Client: The target is a MarR family transcriptional regulator from an unclassified Thioalkalivibrio: MRIETPASRPTDPGTSAVAEREITASGKRHQQMLATVDLLRCHPGLTSSELSRTRTAESMGLDRYMIARRLPDAETAGLVERGPSRRDVMTHRTGVTWWPKEVE

The starting nanobody is: QVQLVESGGGLVQPRGSLRLSCAASGFTVGRAYVSWYRQAPGKEREMVSTIHKGTNGANYSDSVKGRFTISRDNAKNTVYLHMNSLKPEDTAVYYCNANYKGLDPWGQGTQVTVSS

Backbone model:
């Protein structure tokens, strides 16, 4: 992983604007992941669709797409885990429930 | 070999309280997700509450939040549903279910009747 602290200038041959954009995008995904974990801690045992309908998610600016993509990232980071599947009463689709893990 | 047995159902007055028990054998409840479901006549079975394996994290349906509490006693290998402020709408057969290492056992159910 390459980390660059300053933004690149167009004329700097030793710096890549592509690398800077990738670092910024990765930082945004990480921030969304942490917000999604916080959301889940407020509402444990919900599917991604159920989480997206909470007032907490709305206040955090997290939509269903963001939540659904960030929960697997949080699982990989060891912050959450999948639980039993359940049918969503609004969409009638079956989804896994998500649970925060106790971490140190 | 794995088994769940519900008990504690009965007839109760509105605003009353009741504690259901789900006793497990053949596996440890502390390593399982344990859920209470209920089914009223003519209705689909619905999730009431689920307790997380290994912790006291829990989820509740909107219809029971603030009135029901799920808990676990690892020494007795039993999960409880503490029901307070009962309403006629809570009348149903209550089922215990566990999710443990690919096994998904169900109990036979216990009837709760809340009469006005």
């Amino acid at each position: 992983m390459r980390i660059e602290t300053p933004a690149s200038r167009p004329t700097d041959p030793g710096t890549s604007a592509v690398a800077e954009r990738e670092i910024t995008a990765s930082g945004k995904r990480h921030q969304q992941m942490l917000a999604t974990v916080d959301l889940l801690r407020c509402h444990p045992g919900l599917t991604s669709s159920e989480l997206s309908r909470t007032r907490t998610a709305e206040s955090m600016g997290l939509d269903r797409y963001m939540i659904a993509r960030r929960l697997p990232d949080a699982e990989t980071a060891g912050l959450v885990e999948r639980g039993p599947s359940r049918r969503d009463v609004m969409t009638h689709r079956t989804g896994v429930t998500w649970w925060p893990k106790e971490v140190e | 070999q794995v088994q769940l047995v519900e008990s504690g159902g009965g007839l109760v007055q509105p605003r009353g309280s009741l504690r259901l028990s789900c006793a497990a054998s053949g596996f440890t409840v502390g390593r399982a997700y344990v859920s209470w479901y209920r089914q009223a006549p003519g209705k689909e079975r619905e999730m009431v509450s689920t307790i997380h394996k290994g912790t006291n994290g829990a989820n509740y349906s909107d219809s029971v939040k603030g009135r029901f509490t799920i808990s676990r006693d690892n020494a007795k290998n039993t999960v409880y549903l503490h029901m307070n402020s009962l309403k006629p709408e809570d009348t149903a057969v209550y089922y215990c279910n566990a999710n443990y290492k690919g096994l998904d056992p169900w109990g036979q159910g216990t009837q709760v009747t809340v009469s006005s």

Consultant: All structures and binding outcomes here are computational estimates, and none has been measured.

Client: Numbering sequentially along each chain, the first step swaps binder Ala58 to Pro in CDR2. What happens?

Consultant: Ala58 only grazes target Pro44 and Trp99. Predicted affinity is far lower with proline, and no reliable binding arrangement emerges. With so little contact to lose, the likely cause is proline's constraint on the backbone.

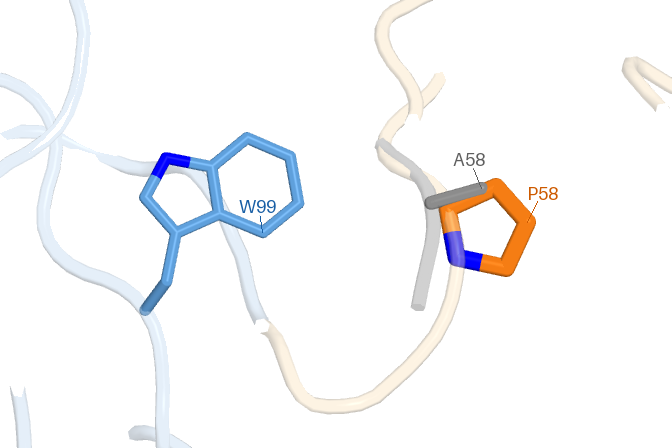
Ala58 to Pro, overlaid on the earlier pose near target Trp99, with the old side chain gray, the new one orange and the target blue. In every panel, a dashed line is a polar contact in that particular model; the text goes by what most predictions agree on, which may be fewer bonds.

Client: What about Asn59 to Trp with Asn99 to Glu?

Consultant: In CDR2, Asn59 hydrogen-bonds to the backbone of target Pro44 and rests against Gly45. In CDR3, Asn99 touches target Pro84. Computed binding goes up sharply, making this the incumbent, the design that later swaps build on. Trp59 lies against target Gly45, Arg86 and Trp99, while Glu99 stays on Pro84. Binder Thr50 also reaches Pro84, and binder His52 moves its hydrogen bond from target Glu81 to the Pro100 backbone. The broad indole ring probably buries more surface, though this step cannot separate the swaps.

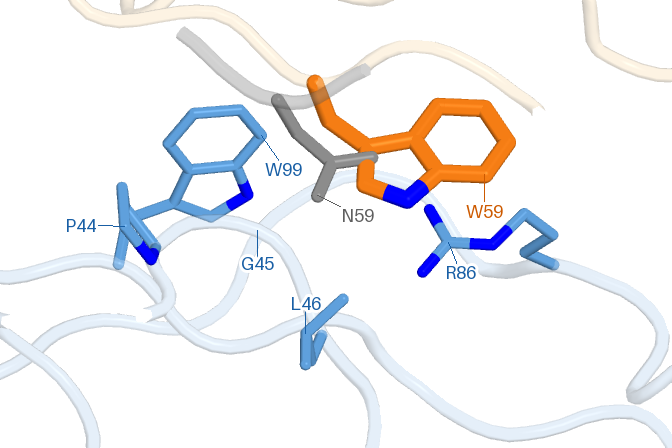
Asn59 to Trp among target Pro44, Gly45, Arg86 and Trp99.

Client: And His52 to Phe in CDR2, with Trp59 to Asn?

Consultant: His52 touches target Trp99 and bonds to the Pro100 backbone, while Trp59 covers target Gly45, Arg86 and Trp99. The pair is strongly disfavored by the calculation and has no dependable placement. Losing a hydrogen bond and a large ring together may be too costly.

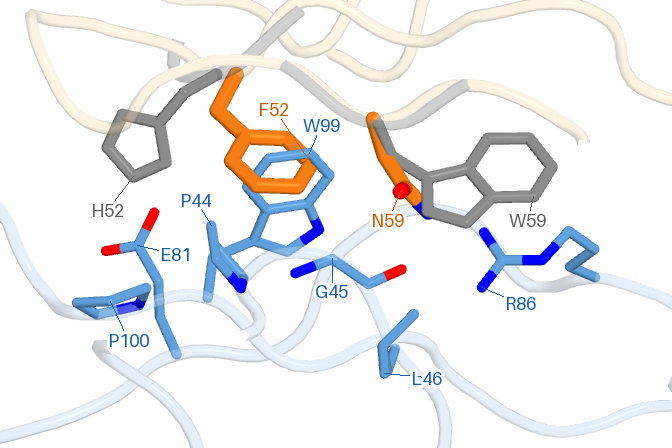
His52 to Phe and Trp59 to Asn, overlaid on the earlier pose near target Glu81, Arg86, Trp99 and Pro100.

Client: How does Trp59 to Ile fare alone?

Consultant: It replaces the ring lying on target Gly45, Arg86 and Trp99. The variant is expected to be a much weaker binder, and its placement is uncertain. Hydrophobicity alone seems insufficient, perhaps because a branched chain cannot cover what a flat ring does.

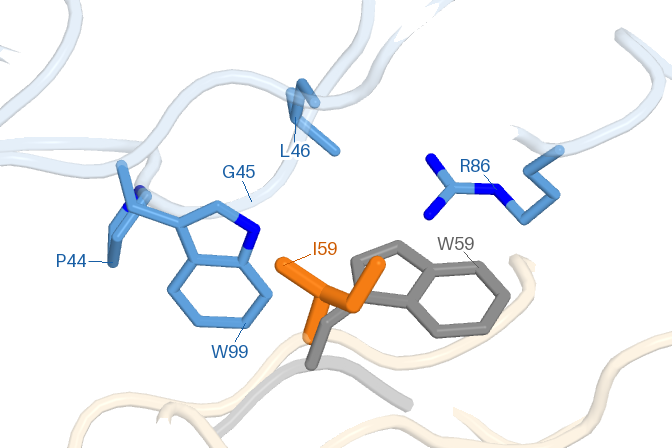
Trp59 to Ile beside target Gly45, Arg86 and Trp99.

Client: What of Thr50 to Ser and Gly57 to Lys, both in CDR2?

Consultant: Thr50 sits against target Pro84 and Trp99, and Gly57 just brushes that tryptophan. Computed binding drops steeply, leaving no convincing complex. Serine lacks a methyl group for packing, and lysine adds bulk and charge; either could be responsible.

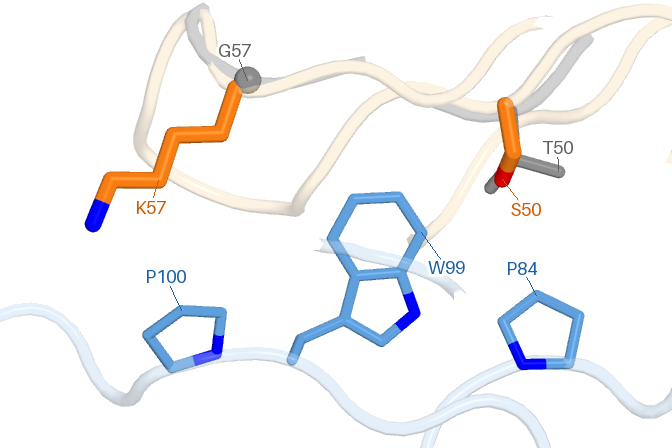
Thr50 to Ser and Gly57 to Lys near target Pro84, Trp99 and Pro100.

Client: Next is Thr50 to Pro with Trp59 to Ser.

Consultant: Both old residues touch target Trp99, with Thr50 also on Pro84 and Trp59 on Gly45 and Arg86. Predicted affinity is much lower, with no trustworthy fit. Proline may distort the backbone, and serine probably leaves the ring's patch uncovered.

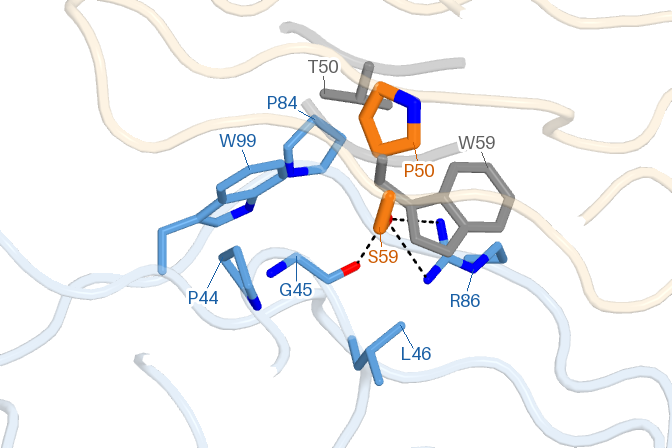
Thr50 to Pro and Trp59 to Ser with target Gly45, Pro84, Arg86 and Trp99.

Client: What does Trp59 to Asn do alongside Glu99 to Gln?

Consultant: Trp59 spans target Gly45, Arg86 and Trp99, and binder Glu99 meets target Pro84. The calculation heavily disfavors the pair. Asn59 regains its Pro44 backbone bond and touches Gly45, while Gln99 keeps Pro84. Binder Thr50 loses Pro84, and His52 switches its bond from target Pro100 back to Glu81. This resembles the starting interface, and the missing ring is a plausible cause.

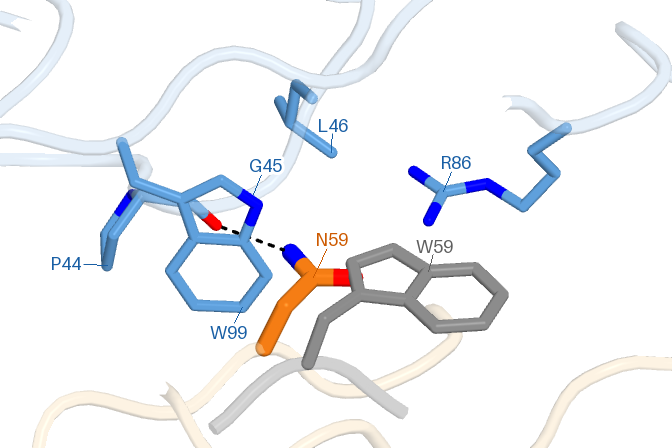
Trp59 to Asn near target Pro44, Gly45, Arg86 and Trp99.

Client: And Glu99 to Met by itself?

Consultant: Glu99 leans on target Pro84. With methionine, computed binding goes far down. Yet Met99 touches both Gly83 and Pro84, and binder His52 and Thr55 gain hydrogen bonds to target Glu81 and Glu102, respectively. The contacts do not explain the loss.

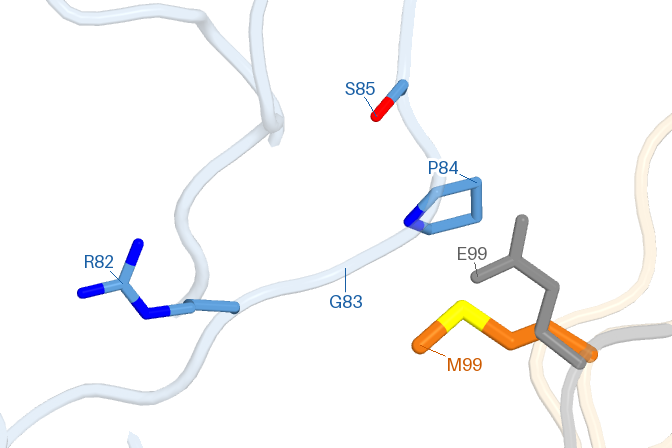
Glu99 to Met beside target Gly83, Pro84 and Ser85.

Client: In CDR1, what about Tyr33 to Glu?

Consultant: Tyr33 hydrogen-bonds to target Glu81 and lies against it, Gly83, Pro84 and Trp99. A far weaker binder is expected, without a settled position on the target. Glutamate removes the ring and probably repels Glu81.

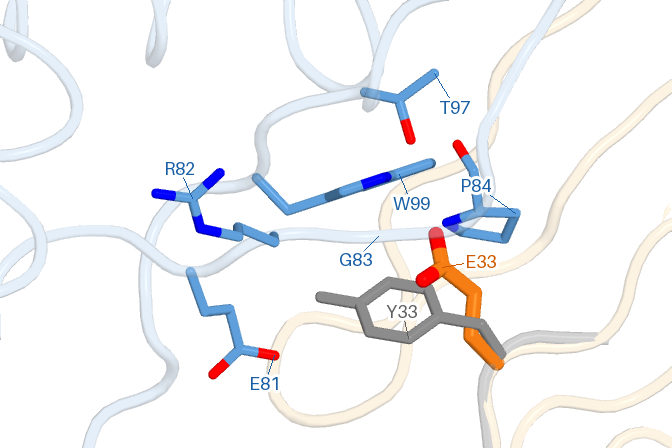
Tyr33 to Glu, overlaid on the earlier pose near target Glu81, Gly83, Pro84 and Trp99.

Client: How about Gly57 to Ala with Glu99 to Leu?

Consultant: Gly57 skims target Trp99, and Glu99 contacts target Pro84. Predicted affinity is again much lower. Both replacements keep those contacts, but binder Trp59 loses target Trp99, and His52 trades its bond to target Pro100 for one to Glu81. Given the methionine result, binder position 99 may prefer a polar residue, although leucine's effect is not isolated.

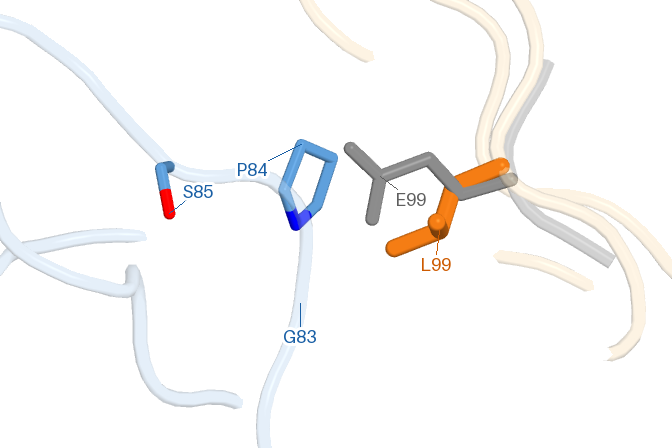
Glu99 to Leu beside target Gly83, Pro84 and Ser85.

Client: What follows from Tyr33 to Lys with Gly54 to Glu?

Consultant: Tyr33 bonds to target Glu81 and covers Gly83, Pro84 and Trp99, while Gly54 in CDR2 scarcely reaches target Glu102. This pair is strongly disfavored by the calculation, and no clear binding mode appears. Lysine presumably cannot replace the ring's packing, and the new glutamate may repel Glu102.

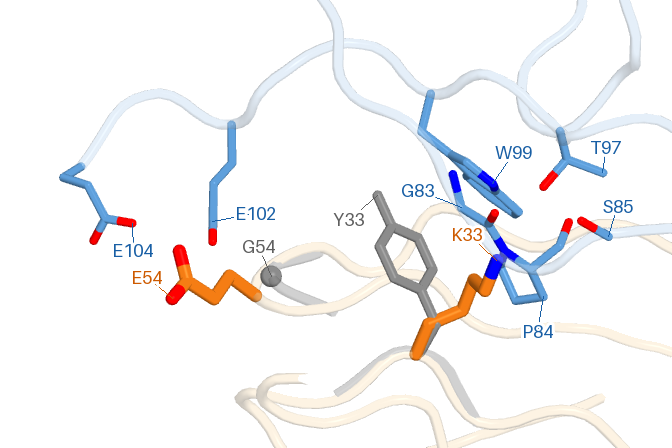
Tyr33 to Lys and Gly54 to Glu, overlaid on the earlier pose near target Pro84, Trp99 and Glu102.

Client: And Tyr33 to Phe?

Consultant: This removes the hydroxyl from the residue that bonds to target Glu81 and sits over Gly83, Pro84 and Trp99. Predicted affinity is higher, and this becomes the incumbent. Phe33 touches all four plus target Arg82, while binder His52 gains a hydrogen bond to Glu81. The ring appears to be what matters, with histidine perhaps satisfying Glu81 in the hydroxyl's place.

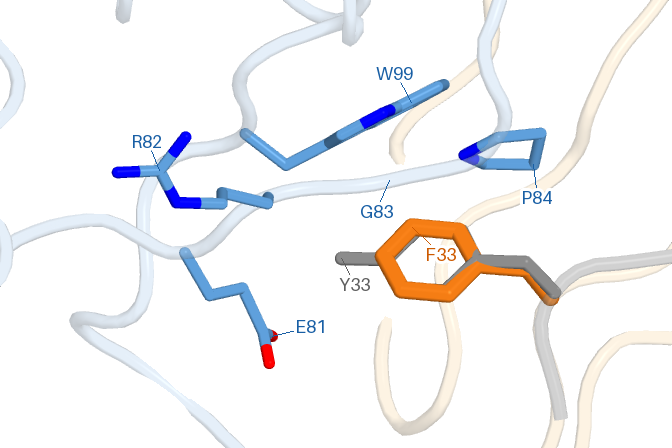
Tyr33 to Phe among target Glu81, Arg82, Gly83, Pro84 and Trp99.

Client: In CDR2, what of Thr55 to Tyr with Ala58 to Val?

Consultant: Thr55 has no consistent target contact in the incumbent, and Ala58 grazes target Pro44 and Trp99. Computed binding is about unchanged, so the incumbent stays. Tyr55 hydrogen-bonds to the backbone of target Pro100, and Val58 remains at the margin. A bond at the rim may gain little over one to water.

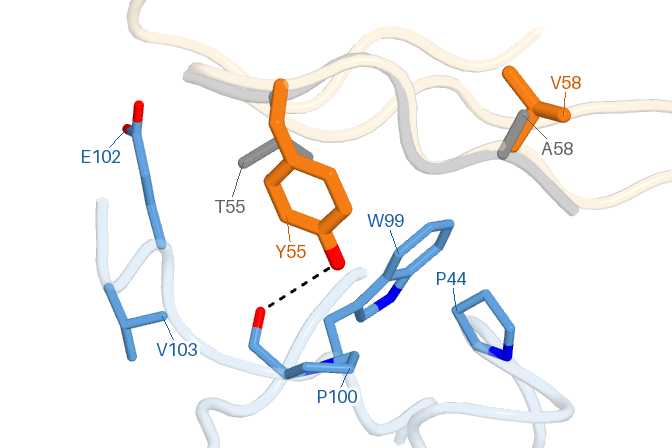
Thr55 to Tyr and Ala58 to Val near target Pro44, Trp99, Pro100 and Glu102.

Client: How do Lys53 to Arg and Gly57 to Val fare?

Consultant: Lys53 in CDR2 forms a salt bridge with target Glu81, and Gly57 hardly meets target Trp99. The variant is expected to be a stronger binder and becomes the incumbent. Arg53 keeps the bridge, though near the like charge of target Lys101, and Val57 nestles against target Pro44 and Trp99. That added nonpolar packing could explain the gain, but neither swap is tested alone.

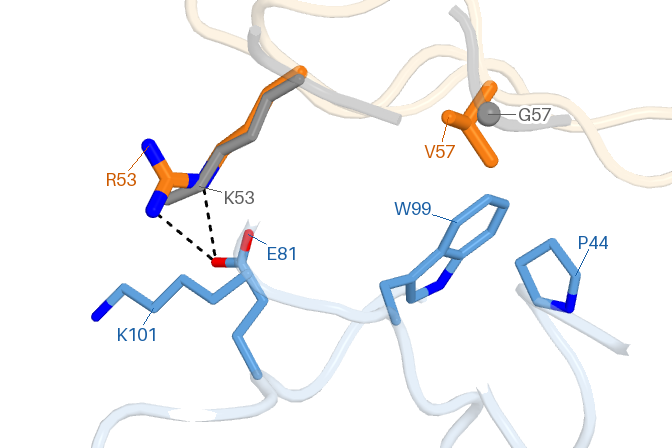
Lys53 to Arg and Gly57 to Val with target Pro44, Glu81, Trp99 and Lys101.

Client: What about Asn56 to Tyr?

Consultant: Asn56 in CDR2 makes no lasting contact with the target. Predicted affinity stays about level, and the incumbent is kept. Tyrosine finds no steady partner either, suggesting this position lies outside the interface.

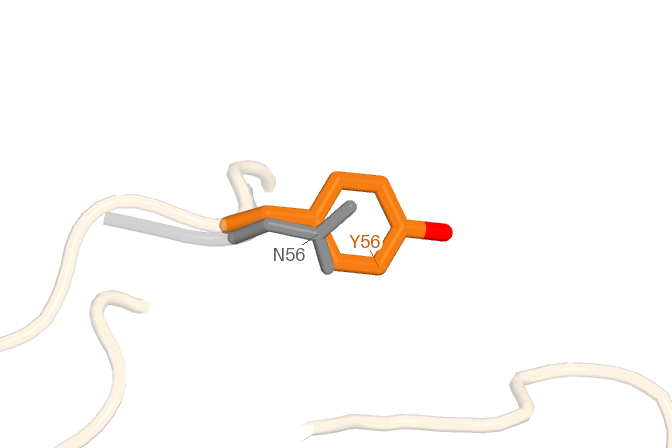
Asn56 to Tyr, with no target residue near enough to draw.

Client: And Trp59 to Asn alone, on this incumbent?

Consultant: Trp59 still covers target Gly45, Arg86 and Trp99. Computed binding goes down, so tryptophan stays. Asn59 hydrogen-bonds to target Arg86 and the Pro44 backbone and touches Gly45 and Trp99, while binder Thr50 loses target Pro84. With this swap isolated, broad packing appears to be worth more here than the added hydrogen bonds.

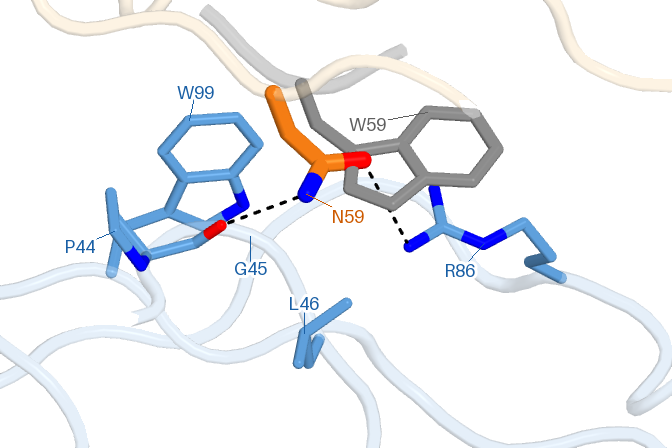
Trp59 to Asn among target Pro44, Gly45, Arg86 and Trp99.

Client: What happens with Asn56 to His and Glu99 to Gln?

Consultant: Asn56 has no regular partner, and Glu99 rests on target Pro84. The calculation shows no real preference, leaving the incumbent in place. His56 also lacks steady contact, and Gln99 keeps Pro84. Binder position 99 therefore seems not to need a negative charge.

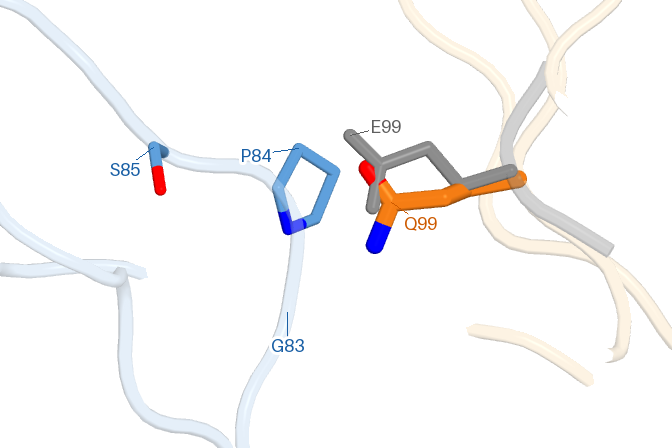
Glu99 to Gln beside target Gly83, Pro84 and Ser85.

Client: Which design is best overall?

Consultant: It is the incumbent carrying Tyr33 to Phe, Lys53 to Arg, Gly57 to Val, Asn59 to Trp and Asn99 to Glu. Its predicted affinity is far higher than the starting design's, and its interface is modelled with confidence.

Its sequence is: QVQLVESGGGLVQPRGSLRLSCAASGFTVGRAFVSWYRQAPGKEREMVSTIHRGTNVAWYSDSVKGRFTISRDNAKNTVYLHMNSLKPEDTAVYYCNAEYKGLDPWGQGTQVTVSS

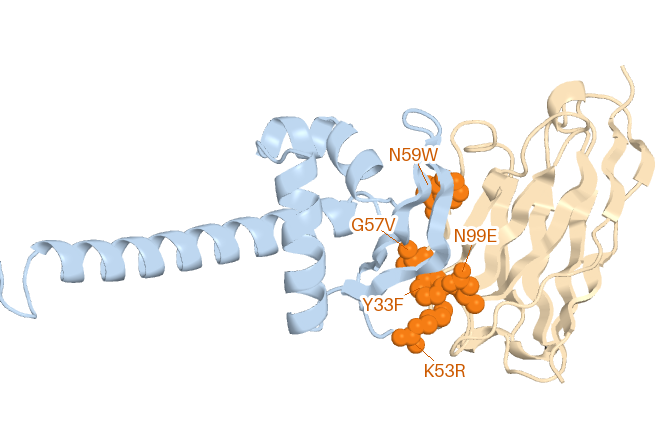
The whole final complex, with the target pale blue, the binder pale orange and side chains that differ from the start as orange spheres.

Client: So what does this target want from a binder?

Consultant: The predictions favor packing around target Trp99 and the strand from Glu81 to Arg87. Two binder rings are central: Phe33 over target Gly83, Pro84 and Trp99, and Trp59 across target Gly45, Arg86 and Trp99. Compact Thr50 and Val57 fill in beside them, though their separate contributions are untested. At binder position 99, polar glutamate or glutamine appears to suit.

Around this core, the favored design pairs His52 and Arg53 with target Glu81. Its framework, never varied here, adds Met47 against target Arg86 and a salt bridge from Glu44 to target Arg87.

The predictions disfavor a charged residue in place of the ring at binder position 33, smaller side chains at 59, proline at 58, and methionine or possibly leucine at 99. The swaps at 55 and 56 seem to matter little, and extra hydrogen bonds alone do not ensure higher predicted affinity.